# Side-chain chemistry at the interface of a minibinder and a PaaI thioesterase

A surface that mixes acidic and basic side chains with exposed backbone poses a difficult chemical problem: a binder must replace the water around these groups while finding enough nonpolar surface to pack against. The site studied here, on a bacterial PaaI family thioesterase, was of this kind. The starting design was a helical minibinder of 82 residues. All structures and binding effects described here were computed, not measured.

Target sequence: MNIDDLPQIPSREFMGGAVQSVEDDGSRASVRFRPPEGMTNPHGTVQGGFVAAMVDDTVSLATWFAGGERTFVTSSLSCFYLRPVPAGVGLLVTCELVRVGQRQAVFEAVVQVDGDHTPLVKAVQIQSFL

Starting binder: SEAEEEIKEILEALIEALKDAETLEEAEEIVNAMPDEEVKDAKKAVDEAFDNGLLSKLGFTQSEISILVKASNAAEAWAKAQ

Structure prediction before any mutation:
Amino acid sequence: MNIDDLPQIPSREFMGGAVQSVEDDGSRASVRFRPPEGMTNPHGTVQGGFVAAMVDDTVSLATWFAGGERTFVTSSLSCFYLRPVPAGVGLLVTCELVRVGQRQAVFEAVVQVDGDHTPLVKAVQIQSFL
Amino acid sequence: SEAEEEIKEILEALIEALKDAETLEEAEEIVNAMPDEEVKDAKKAVDEAFDNGLLSKLGFTQSEISILVKASNAAEAWAKAQ
Repeated sequence: MNIDDLPQIPSREFMGGAVQSVEDDGSRASVRFRPPEGMTNPHGTVQGGFVAAMVDDTVSLATWFAGGERTFVTSSLSCFYLRPVPAGVGLLVTCELVRVGQRQAVFEAVVQVDGDHTPLVKAVQIQSFL
Repeated sequence: SEAEEEIKEILEALIEALKDAETLEEAEEIVNAMPDEEVKDAKKAVDEAFDNGLLSKLGFTQSEISILVKASNAAEAWAKAQ
């Protein structure tokens, strides 16, 4: 898929994000983020709520394609913060479709420093189609 | 502004230098081959652009911003090696 044909998303821009890839069937998507300094907590890491927003953005991108462009809402997002997310560096968020049905899609996601394989955050997100 | 135009020019040059780098390692090799002063200027421009939300204002595409995220990490690796 040509990512430059995707619409500009204001919230993604706010987080310093750019789509890396998305499968046409929504089975996998990835988004790079370089979070602005304002998302950093006093300890020099990215605030967990903003990391969750990056996961939500990436999963929502995939959901659009997995659901055949049906509208949806988030039913739940669970984040497991395994390691600190460092400030001042580019991040990669990747999600994979676990299951899609008539009413819901389930995704798993991982946050890592871009170019590093170590998972910093793992997440599960459930999207409900309207 | 004149400052934002200077940032834009630096970022455009950085994108051109890194557009064919497929991995962080390739990006690091390119950055390590640049003059140190040029890397310093590039890192400052990248950090300022992301921290102040300038990229969409300056007209960069998602592909170009994705390259700049890789550039950010390559420049950070260079800075740590100094």

Each mutant was built from the best design so far, called the baseline, and compared with it. Mutations always refer to the binder.

## Helix 5 and the segment before it

In the starting design, Ile65 of binder helix 5 packed against the target's Ala18. The affinity of I65K was estimated to be higher, and this mutant became the baseline. The lysine kept that packing while adding a hydrogen bond to the target's Gln8 and a salt bridge to its Glu13. Lysine probably suited the position because its hydrocarbon stem could cover a small nonpolar patch while its charged tip reached polar partners.

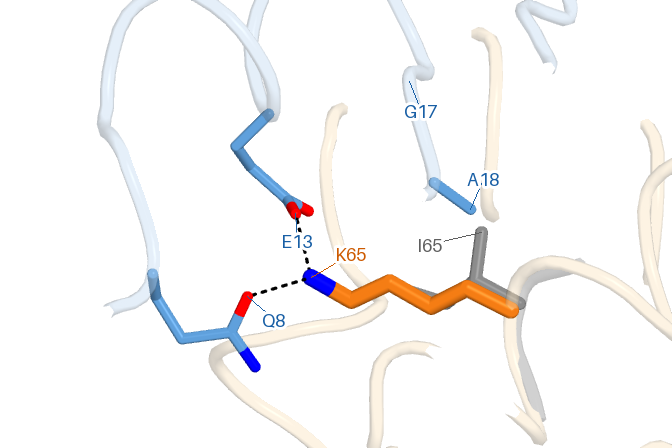
The I65K site beside target Gln8, Glu13 and Ala18, with the old side chain gray, the new one orange and target residues blue. Throughout, dashed lines are the polar contacts of just the one model drawn; the description keeps to bonds found in a majority of the models.

K65Q was then combined with S66R, replacing that lysine and a serine that hydrogen-bonded to the target's Gln20 and Arg32. Against the baseline, the mutant lost heavily on predicted affinity. Gln65 retained only the bond to target Gln8, while Arg66 turned to Gln20 and gave up Arg32. Losing a salt bridge and placing a positive charge near the target's arginine could both have contributed.

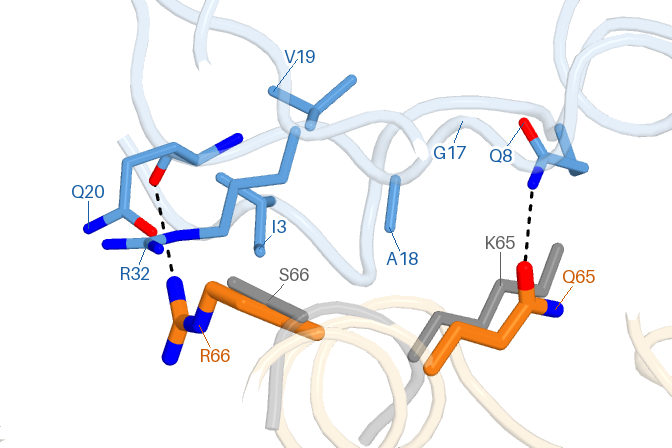
K65Q and S66R with target Gln8, Ala18, Gln20 and Arg32.

L55F and E76D altered a helix 4 leucine whose backbone bonded to target Glu13 and a helix 5 glutamate that grazed target Gly88 and Val89. Predicted binding was greatly reduced. Phe55 kept the backbone bond and Asp76 still brushed Val89, so the contacts did not explain the loss.

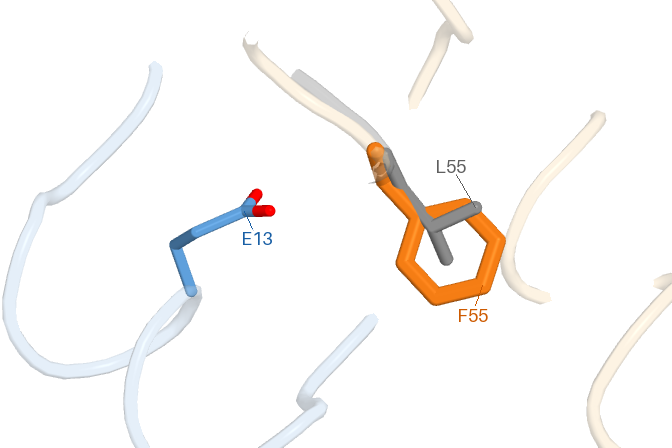
L55F beside target Glu13.

F60L changed a loop residue whose backbone hydrogen-bonded to the target's Gln8. The calculation indicated essentially no change in binding, and the baseline was retained. Leu60 made only glancing contact with Gln8, and the bonds from binder Leu55 and Ser56 to target Glu13 disappeared, suggesting that these peripheral bonds contributed little individually.

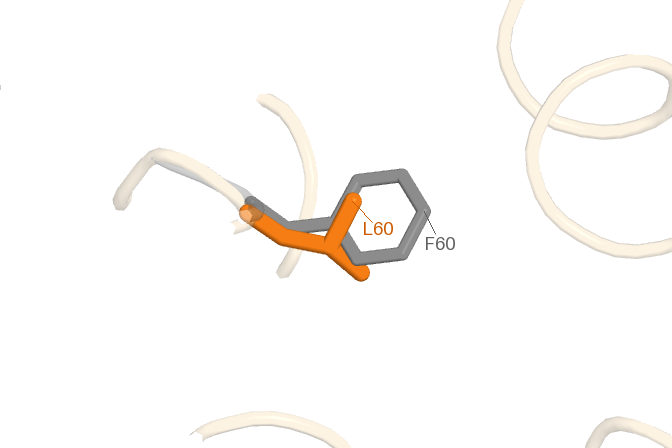
The F60L site, with no target residue near enough to be drawn.

## The contacts around target Arg34 and Gly90

Phe50, in binder helix 3, lay against the target's Gly16 and Arg34. For F50N, the predicted outcome was a large loss of affinity. The asparagine still touched Arg34 and bonded to its backbone, but left Gly16, and binder Asp51 lost its salt bridge to Arg34. Glycine leaves the backbone exposed, and a broad aromatic ring probably covered it better than a small amide could.

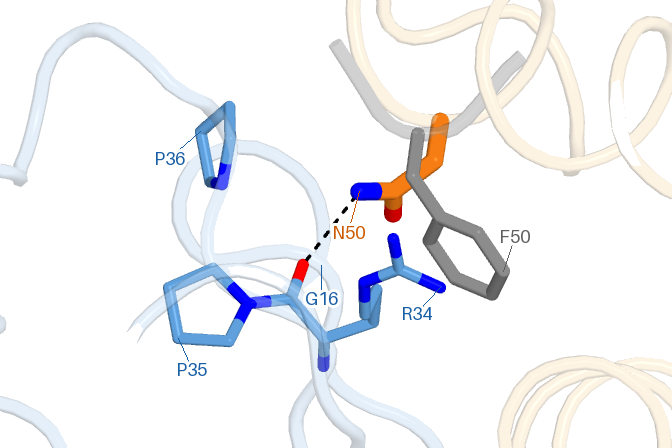
F50N with target Gly16, Arg34 and Pro36.

N73L removed a helix 5 amide that rested on target Val89 and Gly90 and hydrogen-bonded to the backbone of Gly90 and Asp114. The computed comparison placed it far below the baseline. No reliable binding arrangement emerged, so its contacts could not be described. Leucine is similar in size to asparagine but its side chain cannot form hydrogen bonds, which suggested that those bonds helped anchor the helix.

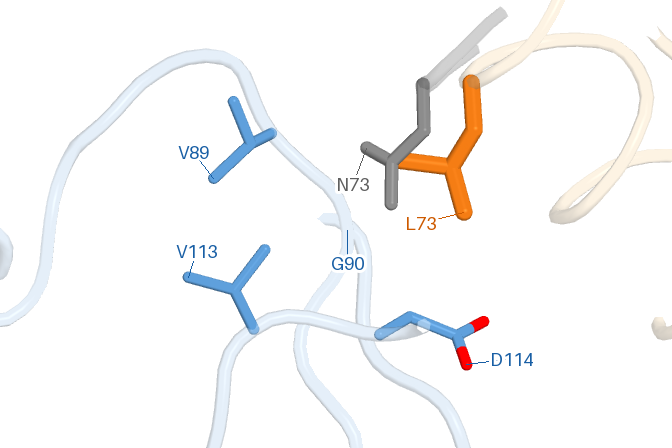
N73L with target Val89, Gly90 and Asp114.

F50A, which removed the ring from target Gly16 and Arg34, was paired with K70R, at a helix 5 lysine lying against the like-charged target Arg32. The mutant's affinity was estimated to be lower than the baseline's. Arg70 gained a salt bridge to target Asp114, but Ala50 touched only Arg34, and backbone bonds to target Gln8 and Glu13 were lost. Uncovering Gly16 may have outweighed the new ion pair.

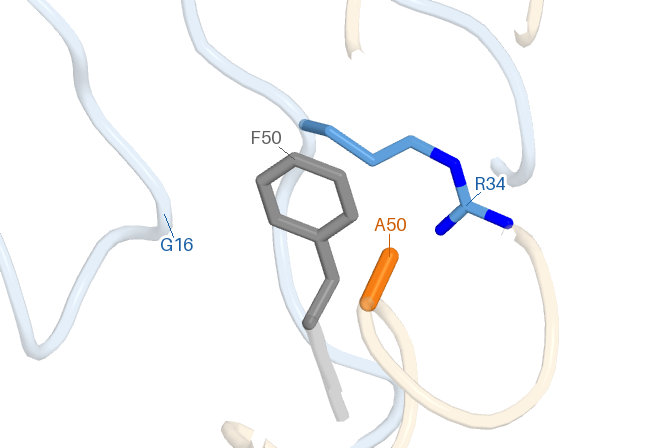
F50A with target Gly16 and Arg34.

The next mutant carried D51N and Q62N. Asp51 had formed a salt bridge with target Arg34 and a backbone contact with the like-charged Glu37; Gln62, in helix 5, had touched target Ile3, Asp4, Gln8 and Val19. The mutant tied with the baseline on predicted affinity and was not kept. Asn51 exchanged the salt bridge for a hydrogen bond, possibly offsetting that cost by removing the repulsion. Asn62 traded hydrogen bonds to Gln8 and Val19 for one to the Ile3 backbone.

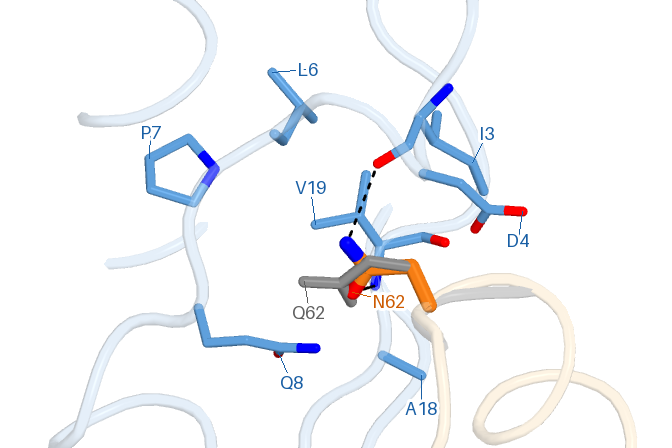
Q62N with target Ile3, Asp4, Gln8 and Val19.

F50L and S63T replaced the ring over target Gly16 and Arg34 and a helix 5 serine bonded to target Asp4. Modelled binding was sharply reduced. Thr63 preserved the serine's bonds, whereas Leu50 missed Gly16 and binder Val69 lost packing on target Arg34 and Gly90. Although neither mutation was isolated, the pattern suggested that hydrophobicity alone could not substitute for the ring.

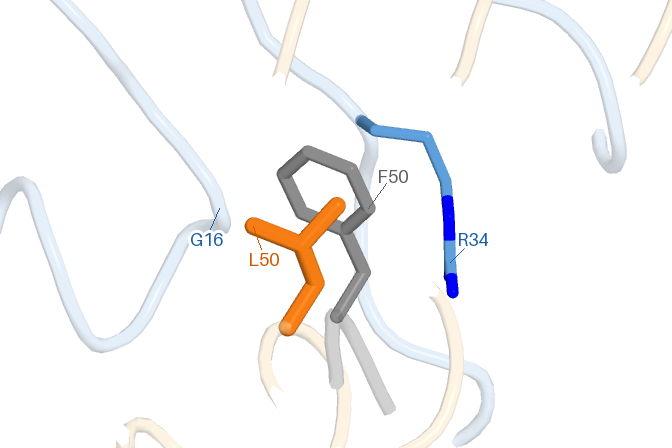
F50L with target Gly16 and Arg34.

## The target's N-terminus and the Arg32 region

Q62N and K70R were next combined, changing the glutamine beside the target's N-terminal segment and the lysine against its Arg32. The calculation indicated stronger binding, and both mutations entered the baseline. Asn62 again bonded to the target's Ile3 backbone, and Arg70 reached its Asp114 while remaining near Arg32. That salt bridge plausibly compensated for the neighboring positive charge, but neither mutation was tested alone, so the gain belonged to the pair.

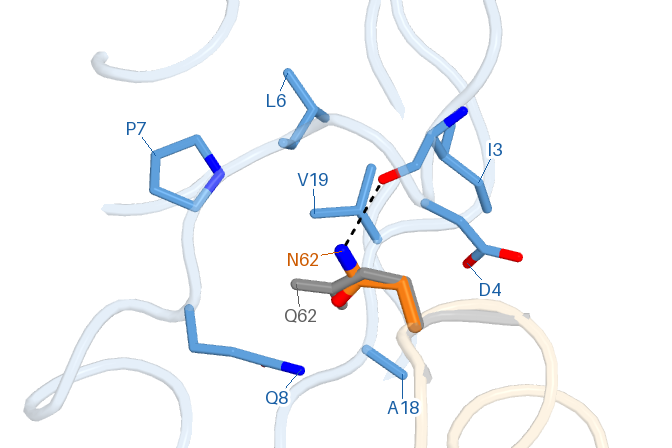
Q62N with target Ile3, Asp4 and Val19.

S63W and K65W replaced the serine bonded to target Asp4 and the lysine spanning target Gln8, Glu13 and Ala18. The predicted outcome was a large loss of affinity. The binder adopted a different pose, with Trp63 against target Phe80, Lys122, Ala123 and Val124, and Trp65 just reaching Ile126. The original polar site probably could not accommodate both bulky rings.

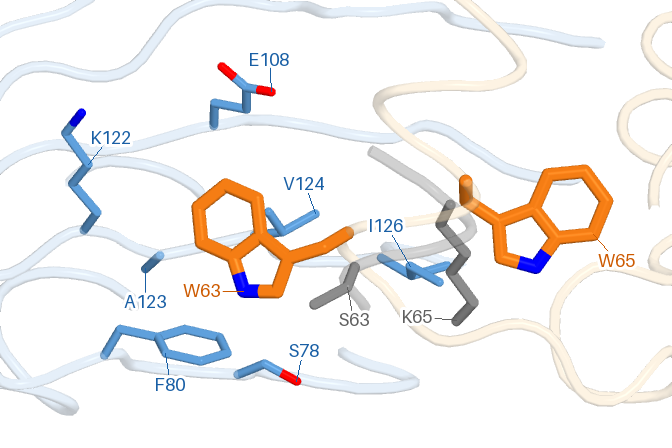
S63W and K65W near target Phe80, Lys122, Val124 and Ile126, with the old binder superposed on the new pose.

R70M and N73F removed the salt bridge to target Asp114 and the amide bonded to the Gly90 and Asp114 backbone. The prediction placed this mutant far below the baseline. Met70 scarcely met target Arg32, while Phe73 packed on target Arg34 and Gly88 through Gly90. The added nonpolar contact apparently could not replace the polar anchoring, consistent with N73L.

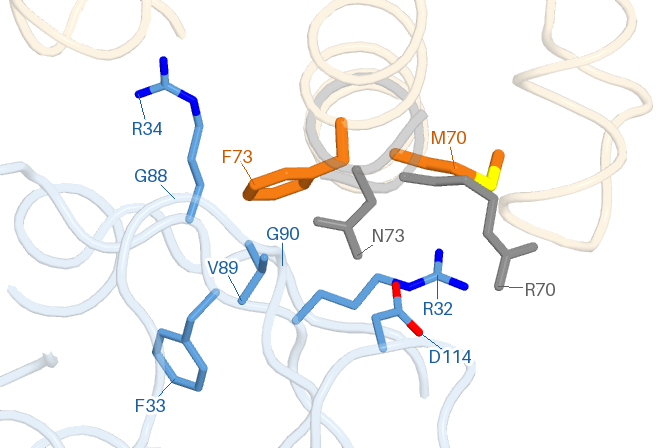
R70M and N73F with target Arg32, Arg34, Gly90 and Asp114.

D51G and S66R changed the aspartate engaging target Arg34 and Glu37 and the serine bonded to target Gln20 and Arg32. Affinity was estimated to be much lower than the baseline's. Gly51 only skimmed target Pro36; Arg66 reached Ile3 and the Gln20 backbone but lost the side-chain bond to Arg32. Glycine may also have destabilized helix 3, so the cost could not be assigned to either mutation.

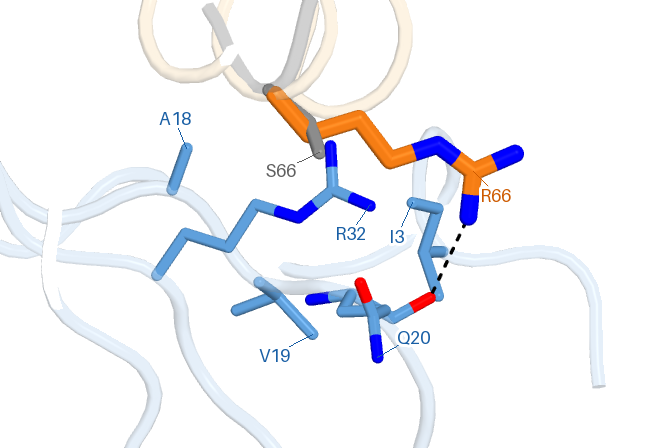
S66R with target Ile3, Gln20 and Arg32.

## The region around target Glu13 and Phe14

S63K and K65E replaced the hydroxyl bonded to target Asp4 and the lysine paired with target Glu13. Against the baseline, the mutant lost on predicted affinity. Lys63 kept only a backbone bond to Asp4, forming no salt bridge, and Glu65 made marginal contacts. Reversing the charge near Glu13 was a likely contributor.

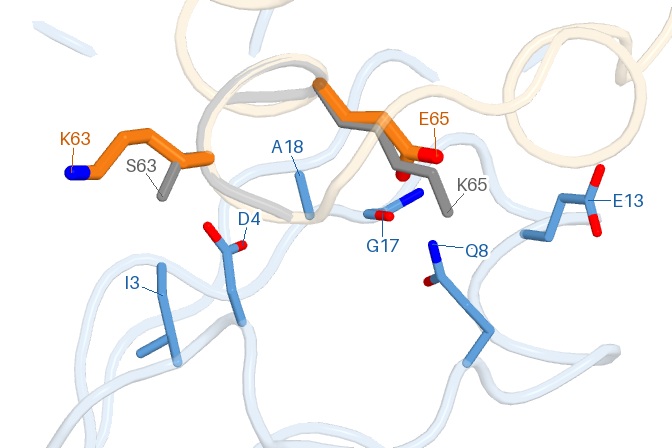
S63K and K65E with target Asp4, Gln8, Glu13 and Ala18.

L55W enlarged the leucine whose backbone bonded to target Glu13. Predicted binding was reduced. Trp55 packed on target Glu13 and Gly16, but binder residues 55 and 56 lost their hydrogen bonds to Glu13. Because similar bonds had vanished without penalty in F60L, poor accommodation of the ring seemed a likelier cause, which would also fit the L55F-containing mutant.

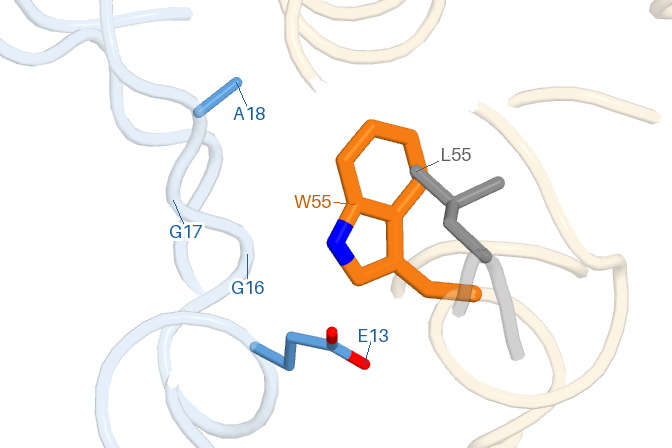
L55W with target Glu13 and Gly16.

E6K and G53H changed a helix 1 glutamate with no persistent target contact and a loop glycine that lightly touched target Glu13. The calculation indicated improved binding, and both were carried into the baseline. His53 packed on target Phe14 and Pro36 and bonded to the Phe14 backbone, while binder Lys65 lost its packing on Ala18. A polar ring plausibly suited this extension of the interface. Lys6 made no steady contact either, although a longer-range charge effect could not be excluded.

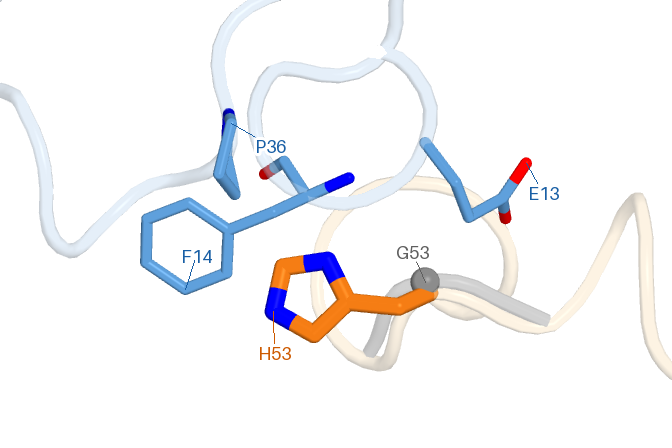
G53H with target Glu13, Phe14 and Pro36.

D51N was paired with V69I. In this baseline, Asp51 contacted target Glu37, and Val69 of helix 5 packed on target Arg32, Phe33, Arg34 and Gly90. The predicted outcome was a loss of affinity. Asn51 gained a hydrogen bond to Glu37, but Ile69 left Gly90 and binder Arg70 lost its salt bridge to Asp114. Since D51N had appeared in an earlier tie, the larger isoleucine was the likelier cause, though this was not isolated.

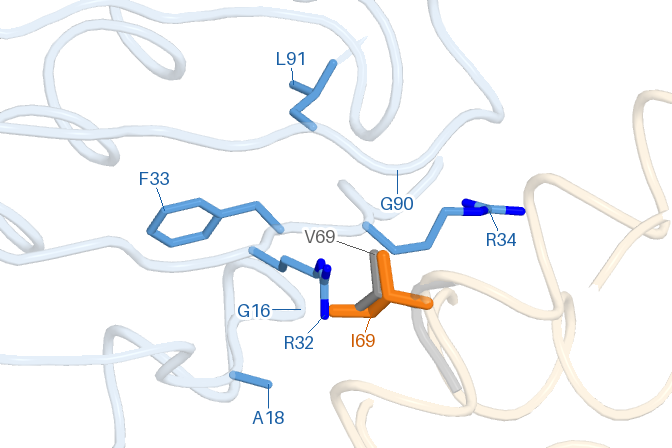
V69I with target Arg32, Phe33, Arg34 and Gly90.

## What the target favored in a binder

The best design carried E6K, G53H, Q62N, I65K and K70R. Its interface was modelled with confidence, and its predicted binding was far better than the starting design's.

Final binder: SEAEEKIKEILEALIEALKDAETLEEAEEIVNAMPDEEVKDAKKAVDEAFDNHLLSKLGFTNSEKSILVRASNAAEAWAKAQ

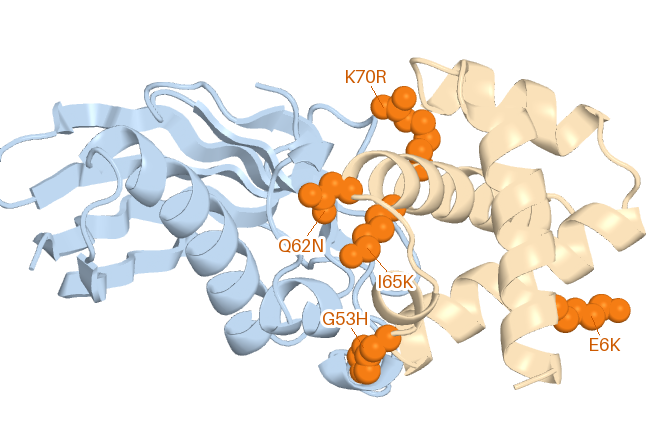
The final complex, with the target pale blue, the binder pale orange and the mutated side chains as orange spheres.

The predictions favored an interface carried mainly by binder helix 5. The clearest preferences were for lysine at 65, reaching target Gln8 and Glu13; asparagine at 73, bonding to the target backbone at Gly90 and Asp114; and, on helix 3, phenylalanine at 50, covering target Gly16 and Arg34. Paired mutations gave less direct support for arginine at 70 opposite target Asp114, asparagine at 62 beside the target's N-terminus, histidine at 53 against target Phe14 and Pro36, serines at 63 and 66, and a compact valine at 69.

The predictions argued against removing the ring at 50 or the charge at 65, placing hydrophobic residues at 73, and introducing aromatics at 55 or, less certainly, arginine at 66. Overall, they favored side chains matched in length and polarity to particular target groups, with added bulk helping only where there appeared to be room for it.